Designing a minibinder against a DUF192 domain

The surface covered by this binder combined a stretch of beta strand, a neighbouring helix bearing both positive and negative side chains, and several loops, with aromatic residues scattered across the site. It belonged to a DUF192 domain-containing protein from Pararobbsia, and the sequence used may be one domain of that protein.

Target sequence: MPANFKKKGEFPSVTLTVNSIKIAAEVAATQPDREQGLMFRASLGKNEGMLFVFDEIAYHCFWMKNTEIPLSIAYITDNGTITDIQEMAAETEDNHCPTQGGKYAIEMAKGWFTANGIKPGMQMQGLPR

Starting minibinder, 63 residues: ENDYLNSGAAITILPLDEEKGIYLVTVRKRGKLVKFIVEIPADKLGEDPVPIILKAVKEFKKQ

Computed backbone of the complex, before any changes:
Amino acid sequence: MPANFKKKGEFPSVTLTVNSIKIAAEVAATQPDREQGLMFRASLGKNEGMLFVFDEIAYHCFWMKNTEIPLSIAYITDNGTITDIQEMAAETEDNHCPTQGGKYAIEMAKGWFTANGIKPGMQMQGLPR
Amino acid sequence: ENDYLNSGAAITILPLDEEKGIYLVTVRKRGKLVKFIVEIPADKLGEDPVPIILKAVKEFKKQ
């Protein structure tokens, strides 16, 4: 792991809620933090993930290069609506883009959204404004 | 000069003028954050712009 990378616990954190389920999310709100993402993480805890906060409403596309665990991503509008949920294989370089512009994205362990009954159209609560 | 972007944001596609199909694309190329314009061909303005833009990104990164 590069020496300038943040370790678990060094990101800001937030509690989010969707479908009455609480998420403990680390927050990536700066360009370096968003680019680091969940690199070199060997696992995620139960109901843990990373919230990406962007400065503009745009198509924010993600990839899984150097990401050792498979993830699910939910793309979220500026109003908190989940628009698209995609599964991302570890160590792949395909681009995963949302179907419309948004201001947030959240990464969870692969399958987390399905296991918890979370679908597009649902509202994420607790998003930093 | 590495594109060591990971599970985080790799490409940002910012609409500048959706009706004219003009997008500002931000990517990391050779270790630097660079921006370039993609203009959607007029006959494709009714289609999903993202696959067209991703193709342009692939060509841009080859340069």

All structures and outcomes here were computed from predicted models assessed at the interface, and none was measured. Each trial mutated the baseline, meaning the best design up to that point, and its mutations were discarded unless stated otherwise. Residues belong to the binder unless marked as the target's.

1. The first trial combined L54→R and K61→G in the binder's helix. L54 had rested against target N95 and C97, while K61 had no stable contact with the target. The pair was far inferior by the score. R54 still met target C97 and hydrogen-bonded to the backbone of target N95. A charge may have suited this patch less than leucine did, or glycine may have destabilized the helix.

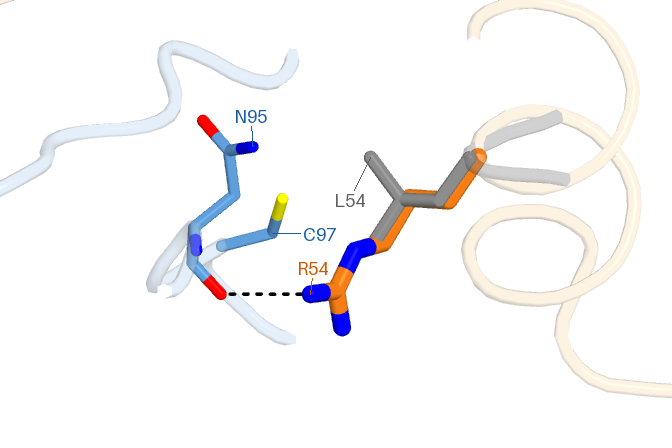
Close-up of L54→R beside target N95 and C97, with the old side chain gray, the new one orange and target residues blue. Only one of the repeated predictions is pictured each time, with dashes for its possible hydrogen bonds; the discussion ignores those that don't recur across predictions.

2. G8→Y was paired with L54→T. G8, in a loop, had only grazed the target around its R34, E35 and W63, and L54 had lain against target N95 and C97. These mutations were predicted to weaken binding. Y8 reached target R34, E35 and F54, but neighbouring A9 left target F54 and switched its backbone hydrogen bond from target R34 to target C61. The shorter T54 scarcely reached leucine's former partners. Either loop displacement or lost helix packing could have been responsible.

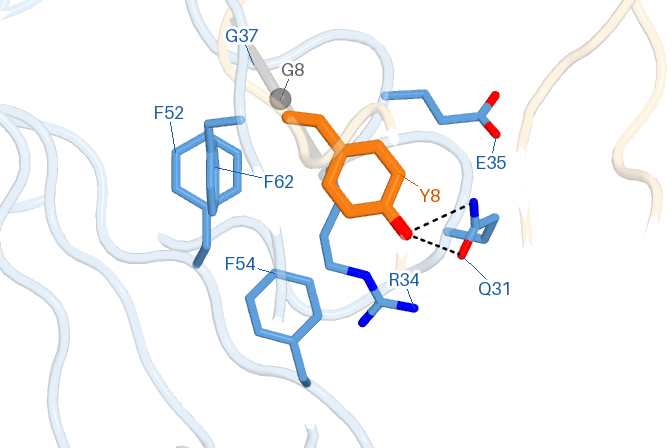
G8→Y with target residues including R34, E35, F54 and F62.

3. Next came A9→Y and I11→W. Loop residue A9 had touched target F54 and F62 and shared a backbone hydrogen bond with target R34. I11, in the first strand, had met target C61 through both packing and backbone bonding. Affinity was expected to fall sharply. Y9 spread across target R34, F52, F54, H60 and F62 but lost its backbone bond, W11 added target N95, and L33 left target Q31. The rings may have gained contact at the expense of fit, though neither was isolated.

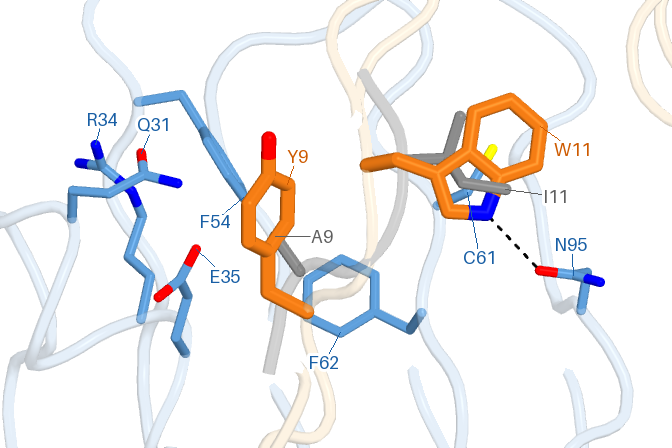
A9→Y and I11→W with target residues including R34, F54, C61, F62 and N95.

4. N2→D and Y4→D altered the N-terminal loop, where N2 had no lasting target contact and Y4 only brushed target M39 and N66. The pair was expected to enhance affinity and became the baseline. The backbone of D4 hydrogen-bonded to target K65, S7 bonded to that lysine's backbone, and A9 gained packing against target R34. Added negative charge near the lysine plausibly helped settle the loop, although the credit could not be divided between the aspartates.

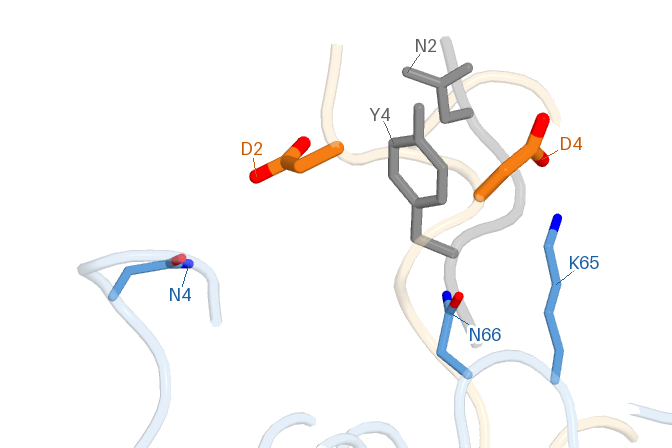
Y4→D and N2→D with target N4, K65 and N66.

5. D2→G and N6→G removed two side chains from the same loop. D2 had no regular partner on the target, whereas N6 had leaned on target E35. Predicted binding was essentially unchanged. G6 formed a backbone hydrogen bond with target E35, and S7 traded its contacts with target K65 for target L38 and T67. The loop apparently had alternative arrangements of similar value.

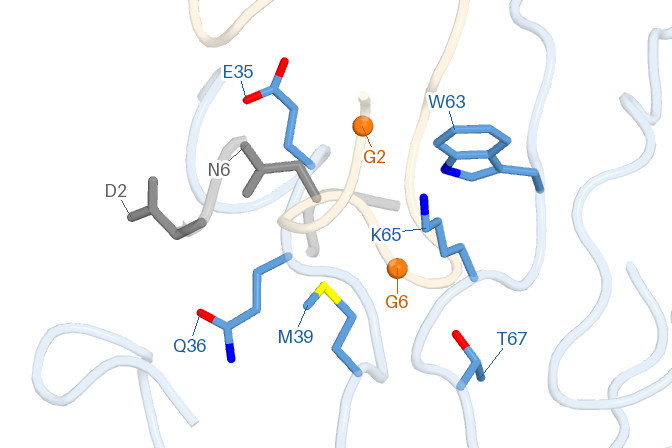
N6→G and D2→G near target E35, W63, K65 and T67, with the old binder superimposed on the new pose.

6. This trial joined G8→I to T12→F. G8 had shared a backbone hydrogen bond with target W63, and T12, in the first strand, had both touched and hydrogen-bonded to target H60. Binding was predicted to weaken greatly. I8 pressed against target R34, E35 and F62, while F12 kept the histidine contact without the hydrogen bond. D4 gained a salt bridge to target K65, but A9 lost its backbone bond to target R34. That loss recalled trial 2, suggesting that bulk at position 8 distorted the loop.

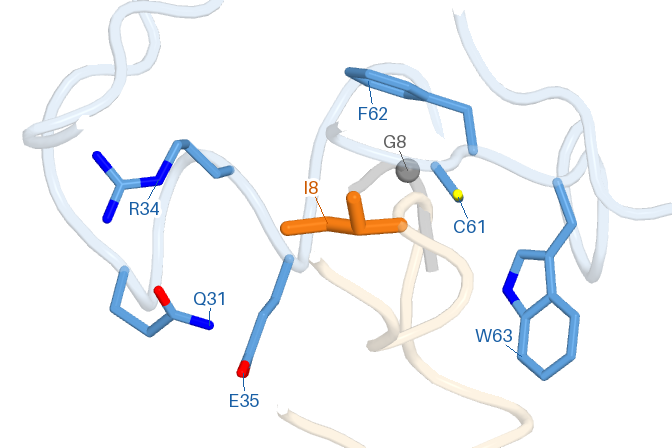
G8→I with target Q31, R34, E35, C61, F62 and W63.

7. D43→S changed a loop residue that had no persistent contact with the target. The variant was level with the baseline by the score. Serine found no partner either, so the charge at this position probably mattered little to the interface.

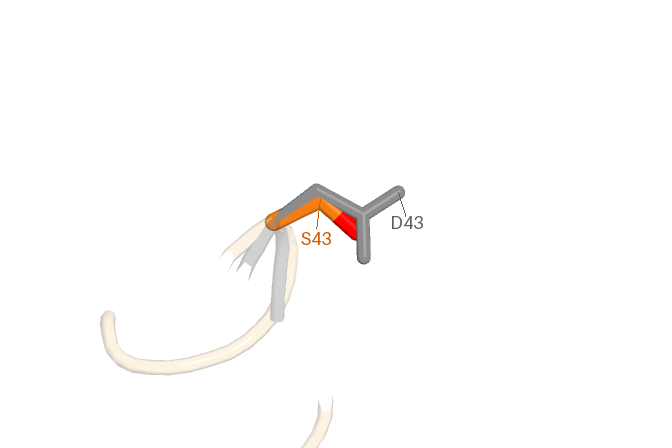
D43→S, with no target residue near enough to be drawn.

8. P51→E replaced a helix proline that had not engaged the target. Expected affinity stayed about the same. E51 also remained out of contact, and S7 lost its packing against target K65 at no evident cost. Although next to the contacting residue V50, position 51 seemed to contribute little.

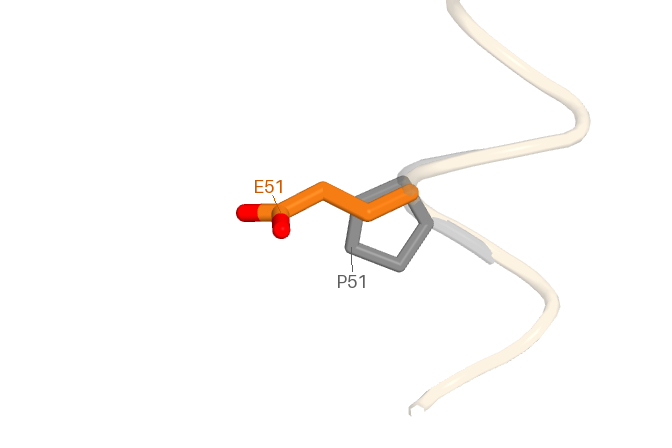
P51→E, with no target residue within drawing distance.

9. L14→M and L33→P affected the first and third strands, where L14 had touched target A58 and L33 had touched target Q31. A large reduction in affinity was expected. M14 lay against target E56 instead, P33 made no stable contact, and T12 lost its hydrogen bond to target H60. Proline lacks the backbone NH used in sheet pairing, making it a reasonable suspect, but methionine could not be cleared.

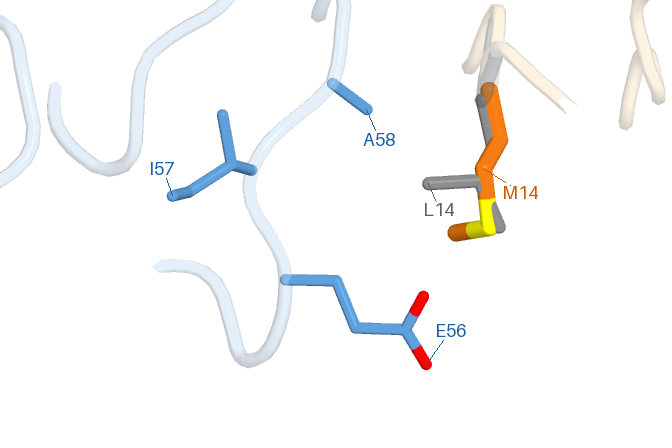
L14→M with target E56, I57 and A58.

10. N6→L accompanied A10→L. N6 had contacted target E35, while A10, in the first strand, had paired its backbone with target C61 and sat against target W63. The result was inferior by the score. The binder shifted: L10 touched target E35 and W63 but lost the backbone pairing, L6 merely skimmed target N95, and S7 left target M39 and K65. Leucine may have been too large to preserve the strand pairing at position 10.

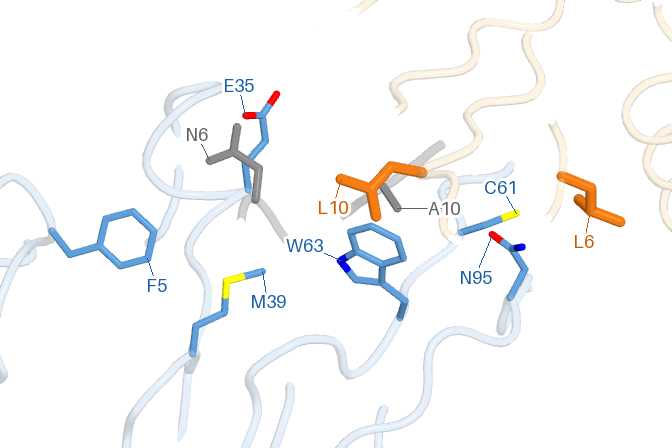
A10→L and N6→L with target residues including E35, C61, W63 and N95.

11. D4→N and T12→Q introduced two amide side chains. The backbone of D4 had bonded to target K65, and T12 had packed and hydrogen-bonded with target H60. No appreciable change in binding was predicted. N4 touched and hydrogen-bonded to target K65, while Q12 lay against target A58 and H60 without threonine's bond. Neither the charge at 4 nor that bond appeared indispensable, though opposing effects could have cancelled.

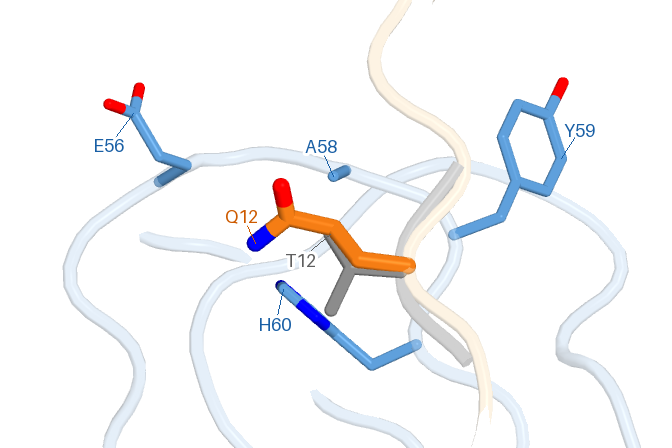
T12→Q with target E56, A58, Y59 and H60.

12. V50→W enlarged a helix residue that had nestled against target Y59 and C97. This single mutation was predicted to weaken binding substantially. W50 kept both partners, but I13 lost its packing against target Y59. The indole probably disturbed the way the binder's helix and first strand shared that tyrosine.

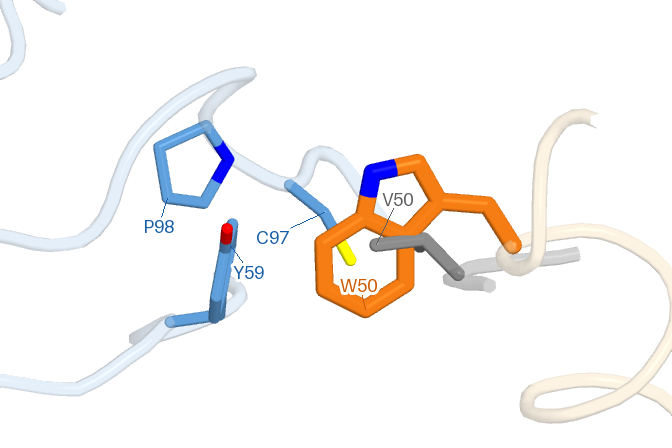
V50→W with target Y59, C97 and P98.

13. R28→E reversed a charge in the second strand, where arginine had formed a salt bridge with target E35. By the score, the variant was greatly inferior. E28 placed its carboxylate close to that of target E35. Elsewhere, S7 lost target K65 and G8 lost its backbone bond to target W63. Exchanging attraction for repulsion was the likely cause, with effects spreading into the loop.

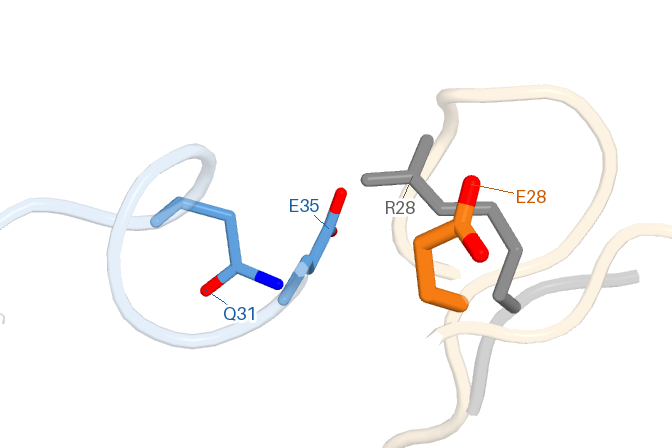
R28→E with target Q31 and E35.

14. I11→L and L14→W both fell in the first strand. I11 had paired its backbone with target C61, and L14 had contacted target A58. Together they were expected to reduce affinity markedly. L11 retained the pairing and packed against target C61, W14 covered target E56 and A58, and L33 lost target Q31. These mostly preserved contacts did not explain so large a decline.

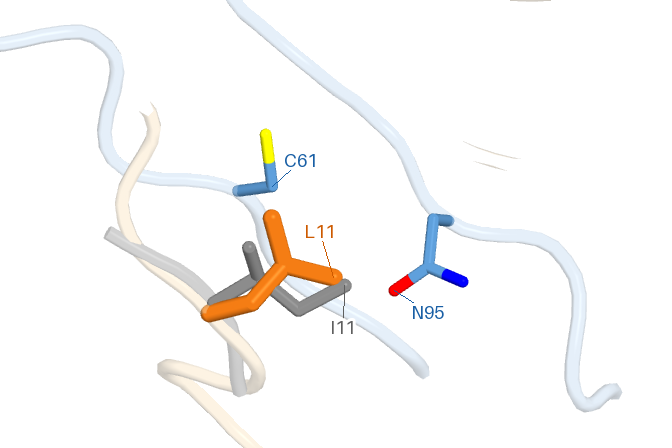
I11→L with target C61 and N95.

15. G8→Y was tried with I11→F. The old residues had made backbone hydrogen bonds with target W63 and C61, respectively. Weaker binding was predicted. Y8 touched target E35 and still bonded to target W63, while F11 kept its pairing and packed against target C61 and N95. A9, however, lost target R34 and F54. Its backbone bond to that arginine had now vanished with every replacement of G8, again suggesting crowding, though each came with a second mutation.

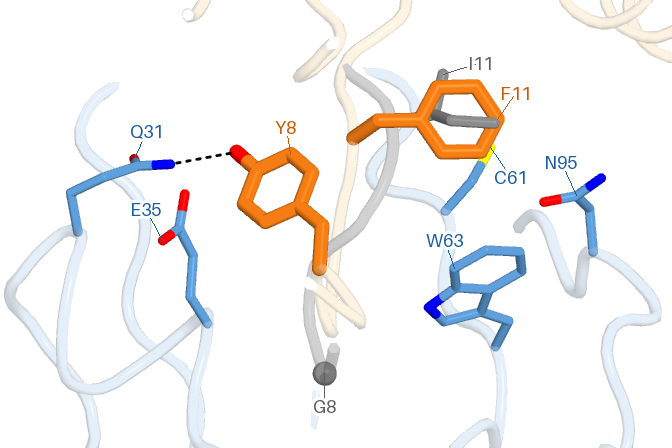
G8→Y and I11→F near target E35, C61, W63 and N95, with the old binder superimposed on the new pose.

16. A9→W was combined with D43→S. A9 had touched target R34, F54 and F62 and bonded to the arginine's backbone, while D43 had no target partner. The pair was predicted to strengthen binding, and both mutations entered the baseline. W9 lay against target R34, E35 and F54 and, unlike Y9 in trial 3, kept the backbone bond. A10 picked up target F62. Since D43→S alone had been neutral, tryptophan probably supplied the gain by covering more surface while preserving the backbone anchor.

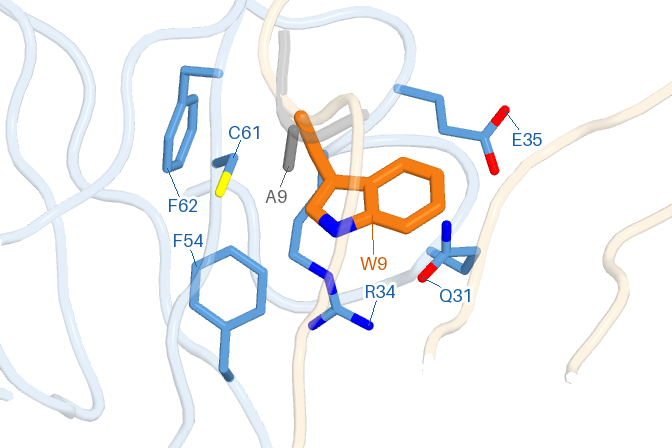
A9→W with target Q31, R34, E35, F54, C61 and F62.

17. I11→M changed a strand residue whose steady contact in the baseline was its backbone pairing with target C61. The variant was superior by the score and became the baseline. M11 preserved the pairing and added packing against that cysteine, while N6 lost a contact with target W63. Tryptophan, leucine and phenylalanine had packed there too, in inferior double mutants. Methionine's flexible, unbranched chain may have fitted more easily, but their accompanying mutations clouded the comparison.

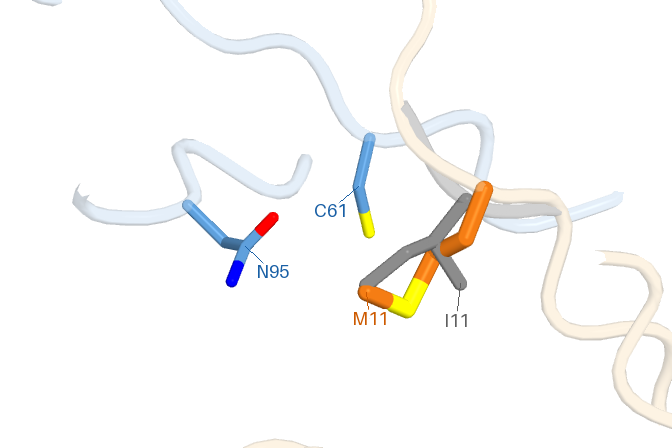
I11→M with target C61 and N95.

18. N6→E and E18→S altered two loops. N6 had touched target E35 and bonded through its backbone to target N66, and E18 had only glanced off target Y59. Expected affinity was little changed. E6 kept its backbone bond, met target W63 and formed a salt bridge with target K65, but also approached the negative target E35. D4 lost its bond to the lysine, and S18 had no stable contact. Gains and losses plausibly balanced.

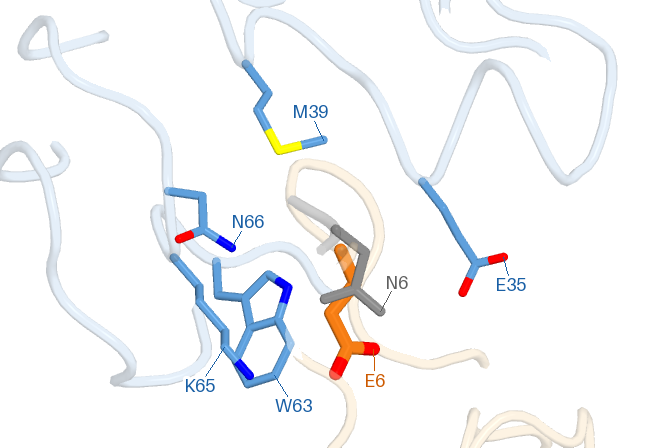
N6→E with target E35, M39, W63, K65 and N66.

The best design overall came from trial 17 and carried N2→D, Y4→D, A9→W, I11→M and D43→S. It was far superior to the starting design by the score, and its interface was predicted with confidence.

Final sequence: EDDDLNSGWAMTILPLDEEKGIYLVTVRKRGKLVKFIVEIPASKLGEDPVPIILKAVKEFKKQ

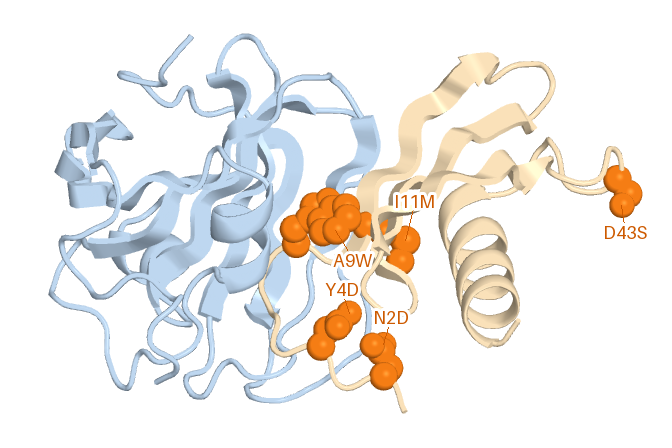
The whole final complex, with the target pale blue, the binder pale orange and side chains that differ from the start shown as orange spheres.

Against this target, the predictions favored a binder whose first strand paired its backbone with target Y59 and C61 through A10, M11 and I13. Along that strand, they favored small alanine at 10 and flexible methionine at 11, with polar threonine or glutamine at 12 facing target H60. The preceding loop fared best with glycine at 8 and tryptophan at 9, the latter against target R34, E35 and F54. Aspartates at 2 and 4 helped as a pair, although that end tolerated several alternatives. Around this core, the favored design kept positive R28 opposite target E35, compact hydrophobic V50 against target Y59 and C97, and leucines at 14, 33 and 54.

The predictions most clearly disfavored a negative charge at 28 and a large ring at 50. With less certainty, because the mutations came in pairs, they also disfavored bulk at 8 or 10, replacement of L14, proline at 33 and polar or charged residues at 54. Larger side chains improved predicted binding only where the backbone hydrogen bonds survived, and even then an added contact did not guarantee a gain.